# Substitutions in a minibinder against a HIRAN domain-containing protein

The target was a HIRAN domain-containing protein from Actinomycetes, or possibly one domain of it.

Target sequence: MSRARTNGRKSSPLADIVAAATLEEPRYPLDEQIEVVGETYHIKGIRRVFEEAGMPITESGVTLKSVRCILVPEPWNEHDPNAVAVMIGQNQVGYLAADLAASYTDGLQRIARLGYLATGEARVWVKSDDGIIRARVTILIPDASQFG

Starting binder sequence: SNEDQMIFFLERIKGTPEGKKIYDKYKKKFEKLKKIKDPLERAKKFNKLLAKQIKDQEKALKEGKELPKNVNIVLMYQKWFLKQSLKDVKKAEQ

A model of the two together, with the target as the first chain:
């Protein structure tokens, strides 16, 4: 049995989940524009997004204007079972804010139990500031009621 | 309903011989649960049935039998759902 190596003996298999799931194309307007949270804890994932896009991170900043994001519910998250990770490809770039995640997680878990993950559109801005990466991720996703 | 979701899932896995065996074993059992009027009794029986289905799916995967490739990920979410549902039933019985 092989396992992805992460921070510790137990890891969230987010990359494996995305790779195995059927990504559901949005059937509804992407009416909700939201700011992703926790980007500072996922800088490695964000770097990889830009590496995979062939876009170097500069001191003046660079933007990926439109890429697919994927919403992955984390009911195993001990700190917040409502948590919803935001992925671009197999790279985590952050989370939905806790109050917003609470409105999405039940619907997202229902479709995850069927093998589907919801998708949306992401805009990712980064810059290198004296060797420190700063990032902001904004996404467009369907209203939470579309999953219920 | 939880039962309807599970029946929908079972329809999606019957494209392999092992998936069809699991569908044949469980579909009608979930349909019967929908007739139970007492919500607590219905939830208890749903949890028992789901636990059995999860074990059958895990056994099939361990034995290398063919199931649709996303079943491993589905199992993660089904097992978590069962864990929470068992806690909810326990609280309701207090």
């Amino acid at each position: 049995m092989s396992r992805a190596r992460t921070n510790g003996r137990k890891s969230s298999p987010l990359a494996d989940i995305v790779a195995a799931a059927t990504l559901e194309e949005p059937r509804y307007p992407l009416d909700e524009q939201i700011e992703v949270v926790g980007e500072t804890y996922h800088i490695k994932g964000i770097r990889r997004v830009f590496e995979e896009a062939g876009m170097p991170i500069t001191e003046s900043g660079v933007t990926l204007k439109s890429v697919r994001c994927i919403l992955v519910p984390e009911p195993w998250n001990e700190h917040d079972p409502n948590a919803v990770a935001v992925m671009i490809g197999q790279n985590q770039v952050g989370y939905l804010a806790a109050d917003l995640a609470a409105s999405y997680t039940d619907g997202l878990q229902r479709i995850a139990r069927l093998g589907y993950l919801a998708t949306g559109e992401a805009r990712v801005w980064v810059k290198s500031d004296d060797g420190i990466i700063r990032a902001r991720v904004t996404i467009l996703i369907p209203d939470a009621s579309q999953f219920g | 309903s939880n039962e309807d979701q599970m029946i929908f899932f079972l329809e999606r896995i019957k494209g392999t011989p092992e998936g069809k065996k699991i569908y044949d074993k469980y579909k009608k059992k979930f349909e019967k649960l929908k007739k139970i009027k007492d919500p607590l009794e219905r939830a208890k029986k749903f949890n028992k049935l789901l636990a059995k289905q999860i074990k059958d799916q895990e056994k099939a995967l361990k034995e290398g039998k063919e199931l649709p490739k996303n079943v491993n990920i589905v199992l993660m979410y089904q097992k978590w759902f069962l864990k929470q549902s068992l806690k909810d039933v326990k609280k309701a019985e207090q």

Every structure and outcome came from computer prediction of the interface, with nothing measured in a lab.

## Round 1: p.Asn72Pro

The substitution p.Asn72Pro, in the binder's fourth helix, ranked far higher than the starting design and became the current lead. Neither side chain made steady contact with the target. Nearby, however, binder Lys69 gained a hydrogen bond to the backbone of target Ala19 and a contact with target Ala20. Proline restricts the backbone and is often tolerated near the start of a helix, so it may have helped position the preceding loop.

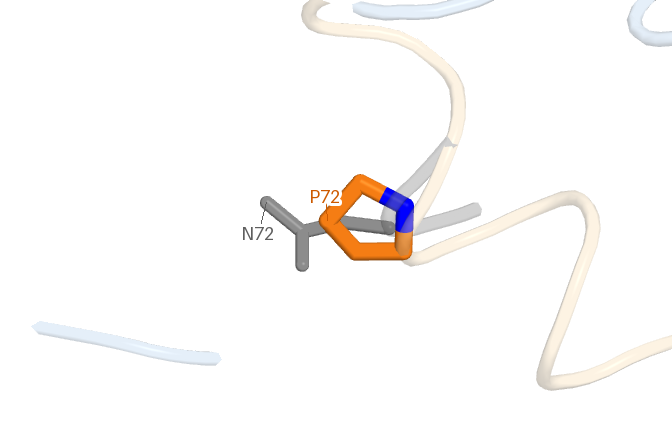
Close-up of p.Asn72Pro, with the old side chain gray and the new one orange; target residues, blue in other close-ups, are too distant to appear. The close-ups each come from a single predicted structure, whose polar contacts are dashed; the text follows the consensus of the predictions, so the two can differ.

## Round 2: p.Gln5Val

In the first helix, p.Gln5Val was strongly disfavored by the calculation and was dropped. Gln5 had rested against target Arg110, whereas the shorter valine only grazed target Leu114. Some contacts formed elsewhere, but binder Lys69 let go of target Ala19 and Ala20, and binder Trp80 lost its packing against target Trp76. The disturbance seemed to spread well beyond the edited site.

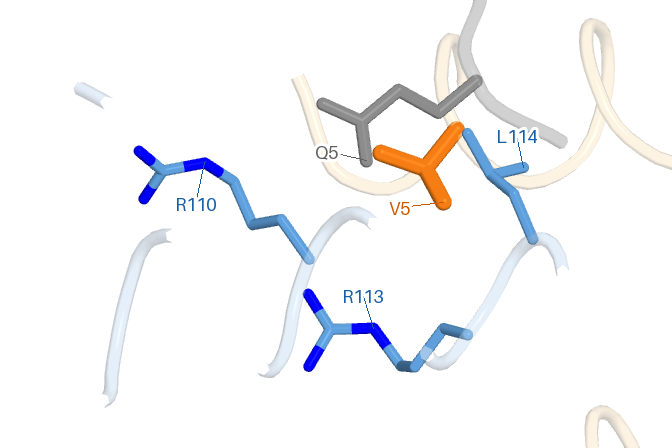
The p.Gln5Val site with target Arg110, Arg113 and Leu114.

## Round 3: p.Lys69Met and p.Met76Ile

Combining p.Lys69Met in the loop with p.Met76Ile in the fourth helix gave a much poorer predicted binder, so the current lead stood. The binder shifted on the target, and position 69 traded target Ala19 and Ala20 for Leu114. Ile76 still touched target Ile17 and Trp76, as methionine had. Either substitution could have driven the shift.

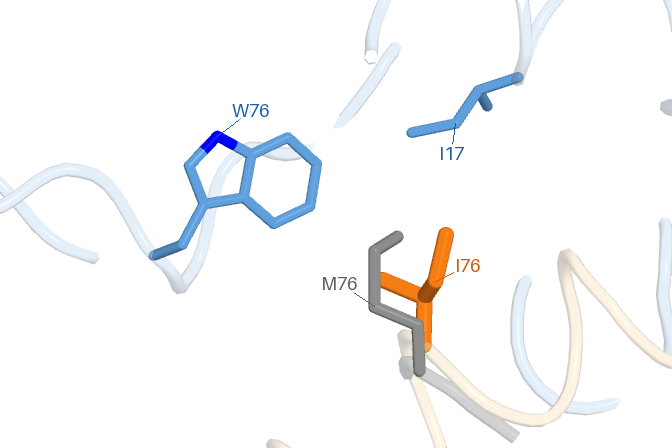
The p.Met76Ile site beside target Ile17 and Trp76.

## Round 4: p.Arg12Met and p.Ile73Arg

With p.Arg12Met in the first helix and p.Ile73Arg in the fourth, the design came out far behind and was set aside. In the current lead, Arg12 lay against target Tyr116 and hydrogen-bonded to it, while Ile73 covered target Ile17, Ala20 and Ala21. The variant could not be placed reliably on the target. Removing a polar contact and putting a long, charged side chain on a nonpolar patch were both plausible costs.

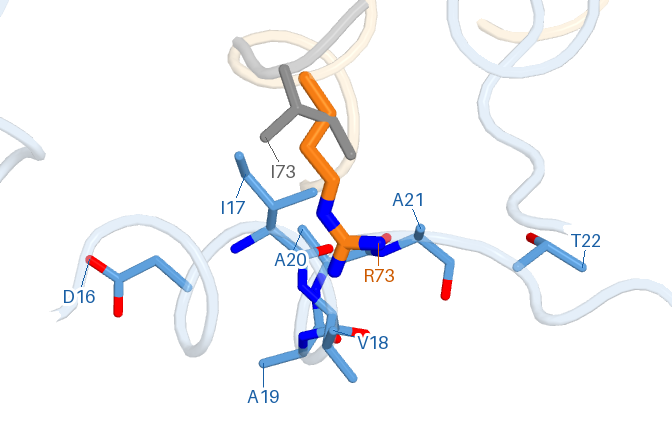
The p.Ile73Arg site, overlaid on the current lead's pose, with target Asp16 through Thr22.

## Round 5: p.Asn70Gln and p.Tyr77Trp

The fourth-helix pair p.Asn70Gln and p.Tyr77Trp ranked far lower and was not kept. Asn70 had only brushed the target, but Tyr77 had nestled among target Pro73, Pro75, Trp76, Ala112 and Arg113, with a hydrogen bond to the Pro73 backbone. Tryptophan is bulkier and lacks tyrosine's hydroxyl, which made it the likelier culprit. With paired changes and no dependable model of the complex, that remained an inference.

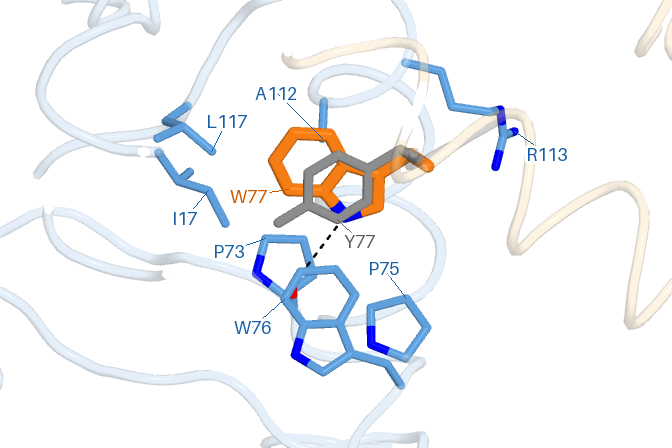
The p.Tyr77Trp site among target residues including Pro73, Pro75, Trp76 and Ala112.

## Round 6: p.Lys69Ala and p.Phe81Tyr

The modelled interface deteriorated sharply with p.Lys69Ala and p.Phe81Tyr, and both were discarded. The binder moved, leaving Ala69 in faint contact with target Gln109, Arg110 and Arg113 instead of lysine's partners, Ala19 and Ala20. In the fourth helix, Phe81 had leaned on target Arg113, but Tyr81 found no steady partner. The two effects could not be separated.

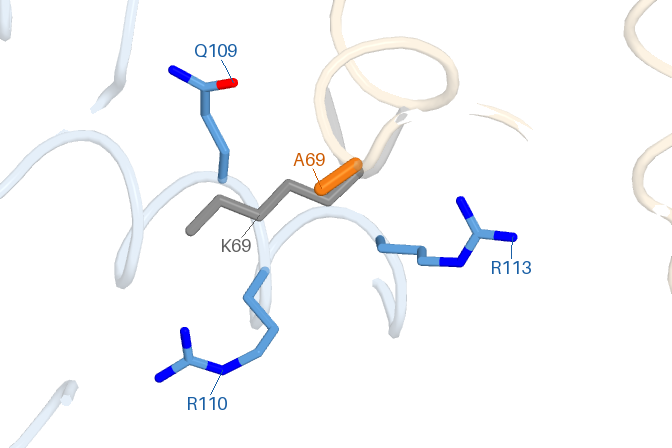
The p.Lys69Ala site, with the old binder overlaid on the new pose, near target Gln109, Arg110 and Arg113.

## Round 7: p.Phe81Glu

On its own, p.Phe81Glu ranked lower, and the current lead was retained. Glutamate stayed against target Arg113 and added a salt bridge to it. Meanwhile, binder Gln78 lost contact with that arginine, and binder Lys69 lost its hydrogen bond to target Ala19. An aromatic ring offers arginine a broad surface, and the charge pair apparently did not make up for its removal.

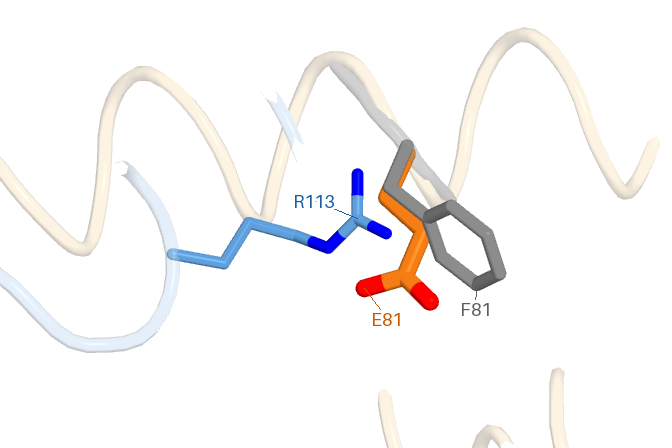
The p.Phe81Glu site next to target Arg113.

## Round 8: p.Phe8Ala

Trimming a first-helix side chain with p.Phe8Ala left the ranking about the same, and the current lead kept its place. Phe8 had pressed against target Leu114, which alanine scarcely reached. Contacts from binder Ile73 to target Ala21 and from binder Gln78 to target Arg113 also disappeared. Neither these nor the ring seemed essential.

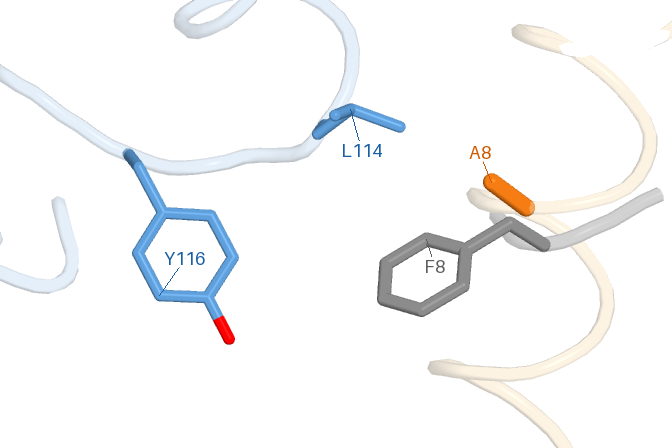
The p.Phe8Ala site with target Leu114 and Tyr116.

## Round 9: p.Phe81Asp

The calculation strongly disfavored p.Phe81Asp, which was dropped. Like glutamate, aspartate kept the contact with target Arg113 and formed a salt bridge. Binder Gln78 again lost that arginine, while binder Asn70 gained contact with target Gly115. The larger penalty might reflect aspartate's shorter side chain, which replaces even less of the ring's surface.

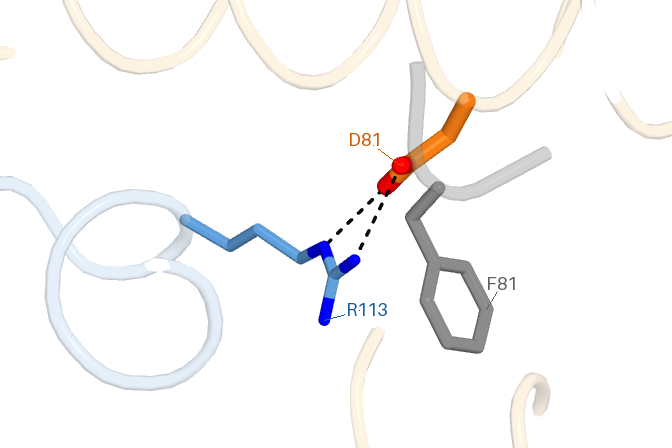
The p.Phe81Asp site next to target Arg113.

## Round 10: p.Lys69Arg and p.Ile73Asn

Together, p.Lys69Arg and p.Ile73Asn came out roughly level with the current lead and were not carried forward. Arg69, long and positive like lysine, preserved the hydrogen bond to the target's Ala19 backbone and the contact with Ala20. Asn73 retained target Ile17 but gave up Ala20 and Ala21. Position 73 thus tolerated a small polar residue, at least alongside Arg69.

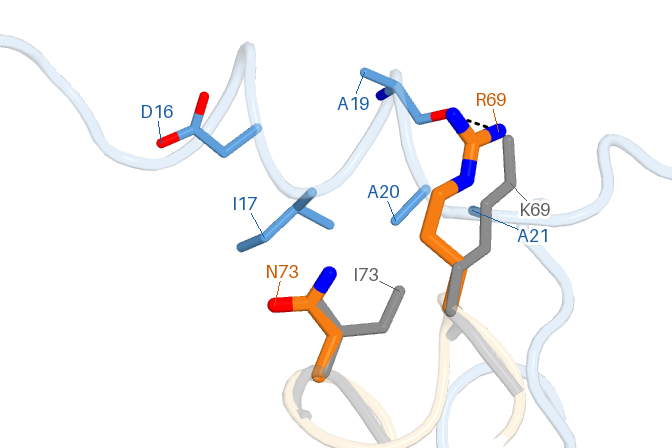
The p.Lys69Arg and p.Ile73Asn sites with target Asp16, Ile17, Ala19, Ala20 and Ala21.

## Round 11: p.Phe81Gln

The p.Phe81Gln variant was a poorer predicted binder, so phenylalanine stayed. Glutamine lay against target Arg113 and added a hydrogen bond to it, while binder Gln78 lost its contact there. Because a neutral replacement also fell short, the missing ring seemed a better general explanation than negative charge.

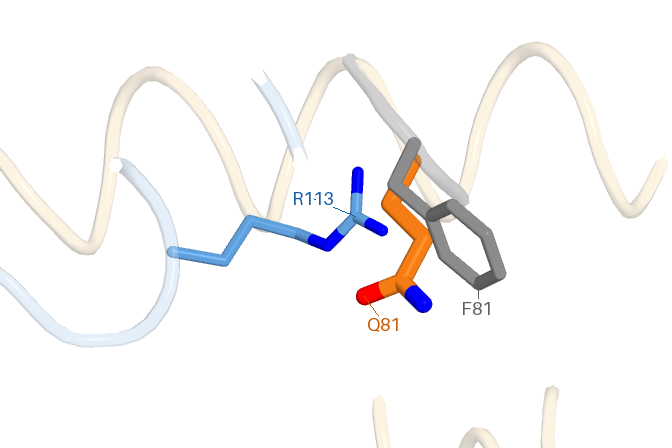
The p.Phe81Gln site next to target Arg113.

## Round 12: p.Ile73Phe

The substitution p.Ile73Phe came out behind in the prediction and was set aside. Phenylalanine kept isoleucine's contacts with target Ile17, Ala20 and Ala21 and also reached Gly115. However, binder Lys69 lost its hydrogen bond to target Ala19, and binder Gln78 parted from target Arg113. The ring may have been too bulky for the helix to sit as before.

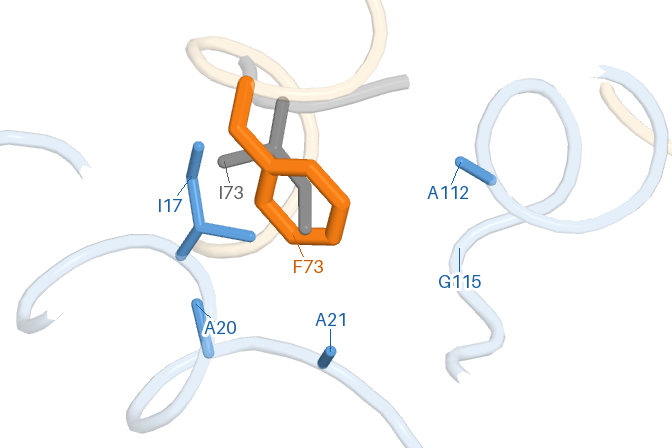
The p.Ile73Phe site with target Ile17, Ala20, Ala21, Ala112 and Gly115.

## Round 13: p.Arg12Tyr and p.Val74Trp

A design carrying p.Arg12Tyr and p.Val74Trp ranked far lower and was discarded. Arg12 had hydrogen-bonded to target Tyr116, and Val74, in the fourth helix, had sat against target Arg113. No trustworthy arrangement of the new complex emerged. Tryptophan could have crowded the target helix, although losing the binder's arginine might have mattered as much.

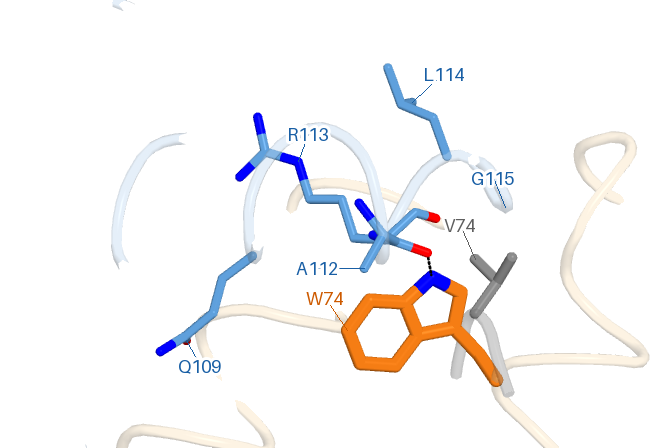
The p.Val74Trp site with target Gln109 and Ala112 through Gly115.

## Round 14: p.Asn70Ile

The modelled interface improved with p.Asn70Ile, which joined Pro72 in the current lead. Asparagine had only skimmed target Ala20, Leu114 and Gly115, whereas isoleucine settled onto Gly115. Glycine leaves its backbone accessible, plausibly suiting a nonpolar neighbor. Binder Phe9 also gained contact with target Leu114, and binder Arg12 switched its hydrogen bond from target Tyr116 to Thr22. Binder Gln78 lost target Arg113 here too, further suggesting that this contact was dispensable.

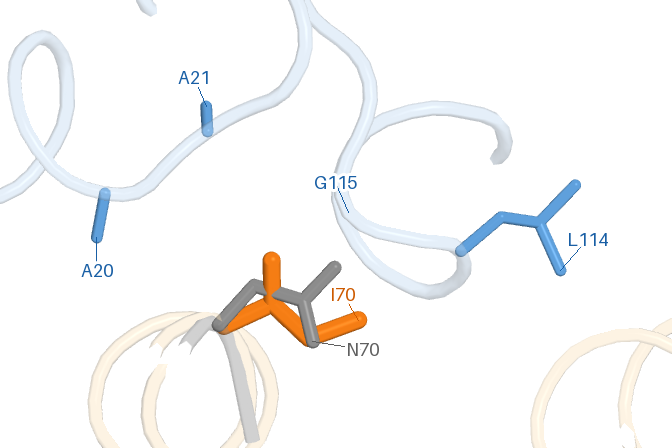
The p.Asn70Ile site with target Ala20, Ala21, Leu114 and Gly115.

## Round 15: p.Gln5Val

Made in the current lead with Ile70 present, p.Gln5Val was heavily disfavored and was not kept. Gln5 had still rested on target Arg110, and the valine variant had no reliable placement. Losing glutamine's reach may have contributed, but there were no dependable new contacts to explain the result.

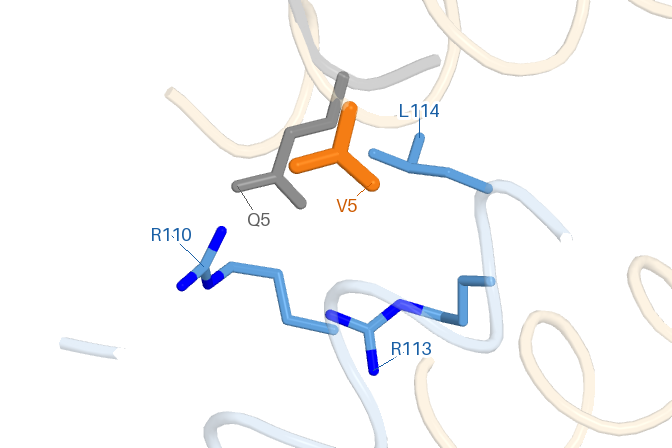
The p.Gln5Val site, overlaid on the current lead's pose, with target Arg110, Arg113 and Leu114.

## Round 16: p.Phe9Gln

In the first helix, p.Phe9Gln produced a far poorer predicted binder, leaving the current lead unchanged. Phe9 had made a hydrophobic contact with target Leu114, and with glutamine the prediction failed to settle on a convincing complex. A polar amide probably covered leucine poorly, though the ring may also have supported the binder's own fold.

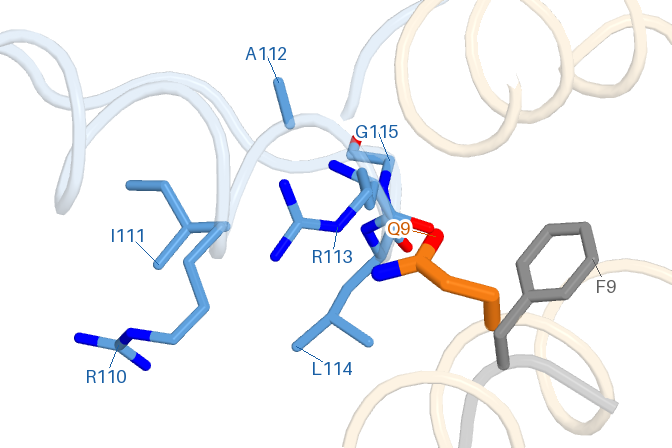
The p.Phe9Gln site, overlaid on the current lead's pose, with target Arg110 through Gly115.

## Round 17: p.Gln5Val and p.Phe8Glu

The combination of p.Gln5Val and p.Phe8Glu was favored by the calculation, and both entered the current lead. Val5 kept glutamine's contact with target Arg110 and added Leu114. Glu8 lay against target Leu114, as phenylalanine had, while binder Tyr77 lost contact with target Arg113.

Valine alone had ranked far lower in the same background, so its effect depended on position 8. Perhaps removing the ring let valine approach, or glutamate's charge suited the arginine-rich target helix, although no salt bridge appeared. Glu8 was never tried alone.

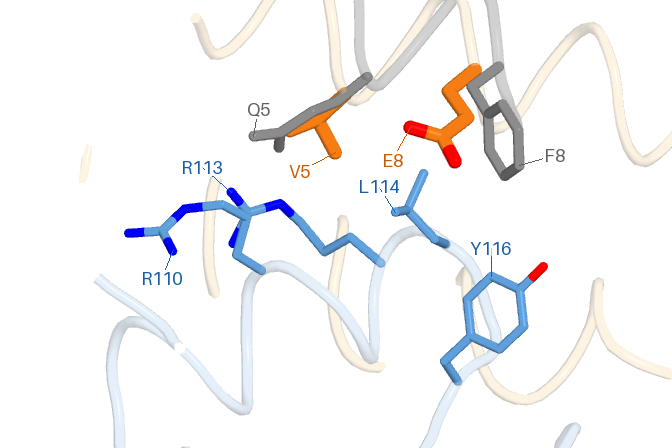
The p.Gln5Val and p.Phe8Glu sites with target Arg110, Arg113, Leu114 and Tyr116.

## Round 18: p.Tyr77Glu

With p.Tyr77Glu, the modelled interface deteriorated greatly, and tyrosine was retained. Tyr77 had touched target Ile17, Pro73, Pro75, Trp76 and Ala112 and hydrogen-bonded to the Pro73 backbone. Glutamate contacted only target Ala112 and Arg113. A carboxylate can neither fill a largely nonpolar pocket like a ring nor donate a hydrogen bond, which likely explained the decline.

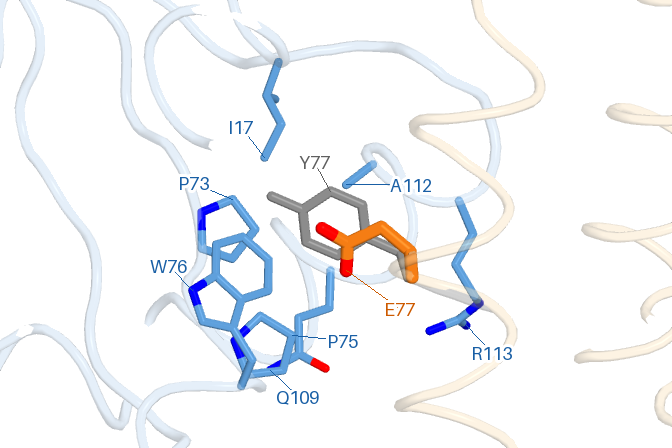
The p.Tyr77Glu site among target residues including Ile17, Pro73, Pro75, Trp76, Ala112 and Arg113.

## The final design

The best design came from round 17 and carried p.Gln5Val, p.Phe8Glu, p.Asn70Ile and p.Asn72Pro. It ranked far higher than the start, and its interface was predicted with confidence.

Final binder sequence: SNEDVMIEFLERIKGTPEGKKIYDKYKKKFEKLKKIKDPLERAKKFNKLLAKQIKDQEKALKEGKELPKIVPIVLMYQKWFLKQSLKDVKKAEQ

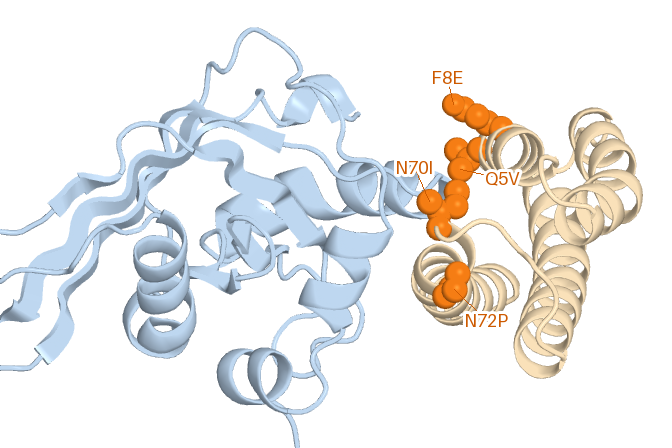
The whole final complex, with the target pale blue, the binder pale orange and the side chains that differ from the start as orange spheres.

## What this target wants from a binder

The predictions favored a largely nonpolar face on the binder's fourth helix. Tyr77 sat among target Ile17, Pro73, Pro75, Trp76 and Ala112 and supplied a hydrogen bond to the target backbone. Binder Met76 and Trp80 flanked it against target Trp76, though neither was varied alone. Phe81 was preferred against target Arg113, even over residues that formed salt bridges or a hydrogen bond. Aliphatic side chains suited binder positions 70, 73 and 74, with Asn73 tolerated alongside Arg69. The calculation also favored proline at binder position 72, and the loop's contact with target Ala20 held with lysine or arginine at binder position 69.

On the first helix, the favored arrangement put Phe9 against target Leu114 and Arg12 by target Thr22 and Tyr116. Binder position 8 did not need a ring, and Val5 came out ahead only together with Glu8.

The predictions argued against glutamine at binder position 9, phenylalanine at 73, glutamate at 77, and acidic residues or glutamine at 81. Arginine at 73, tryptophan at 74 or 77, tyrosine at 81, nonpolar residues at 69 and replacements for Arg12 or Met76 also looked risky, although that evidence came only from paired substitutions.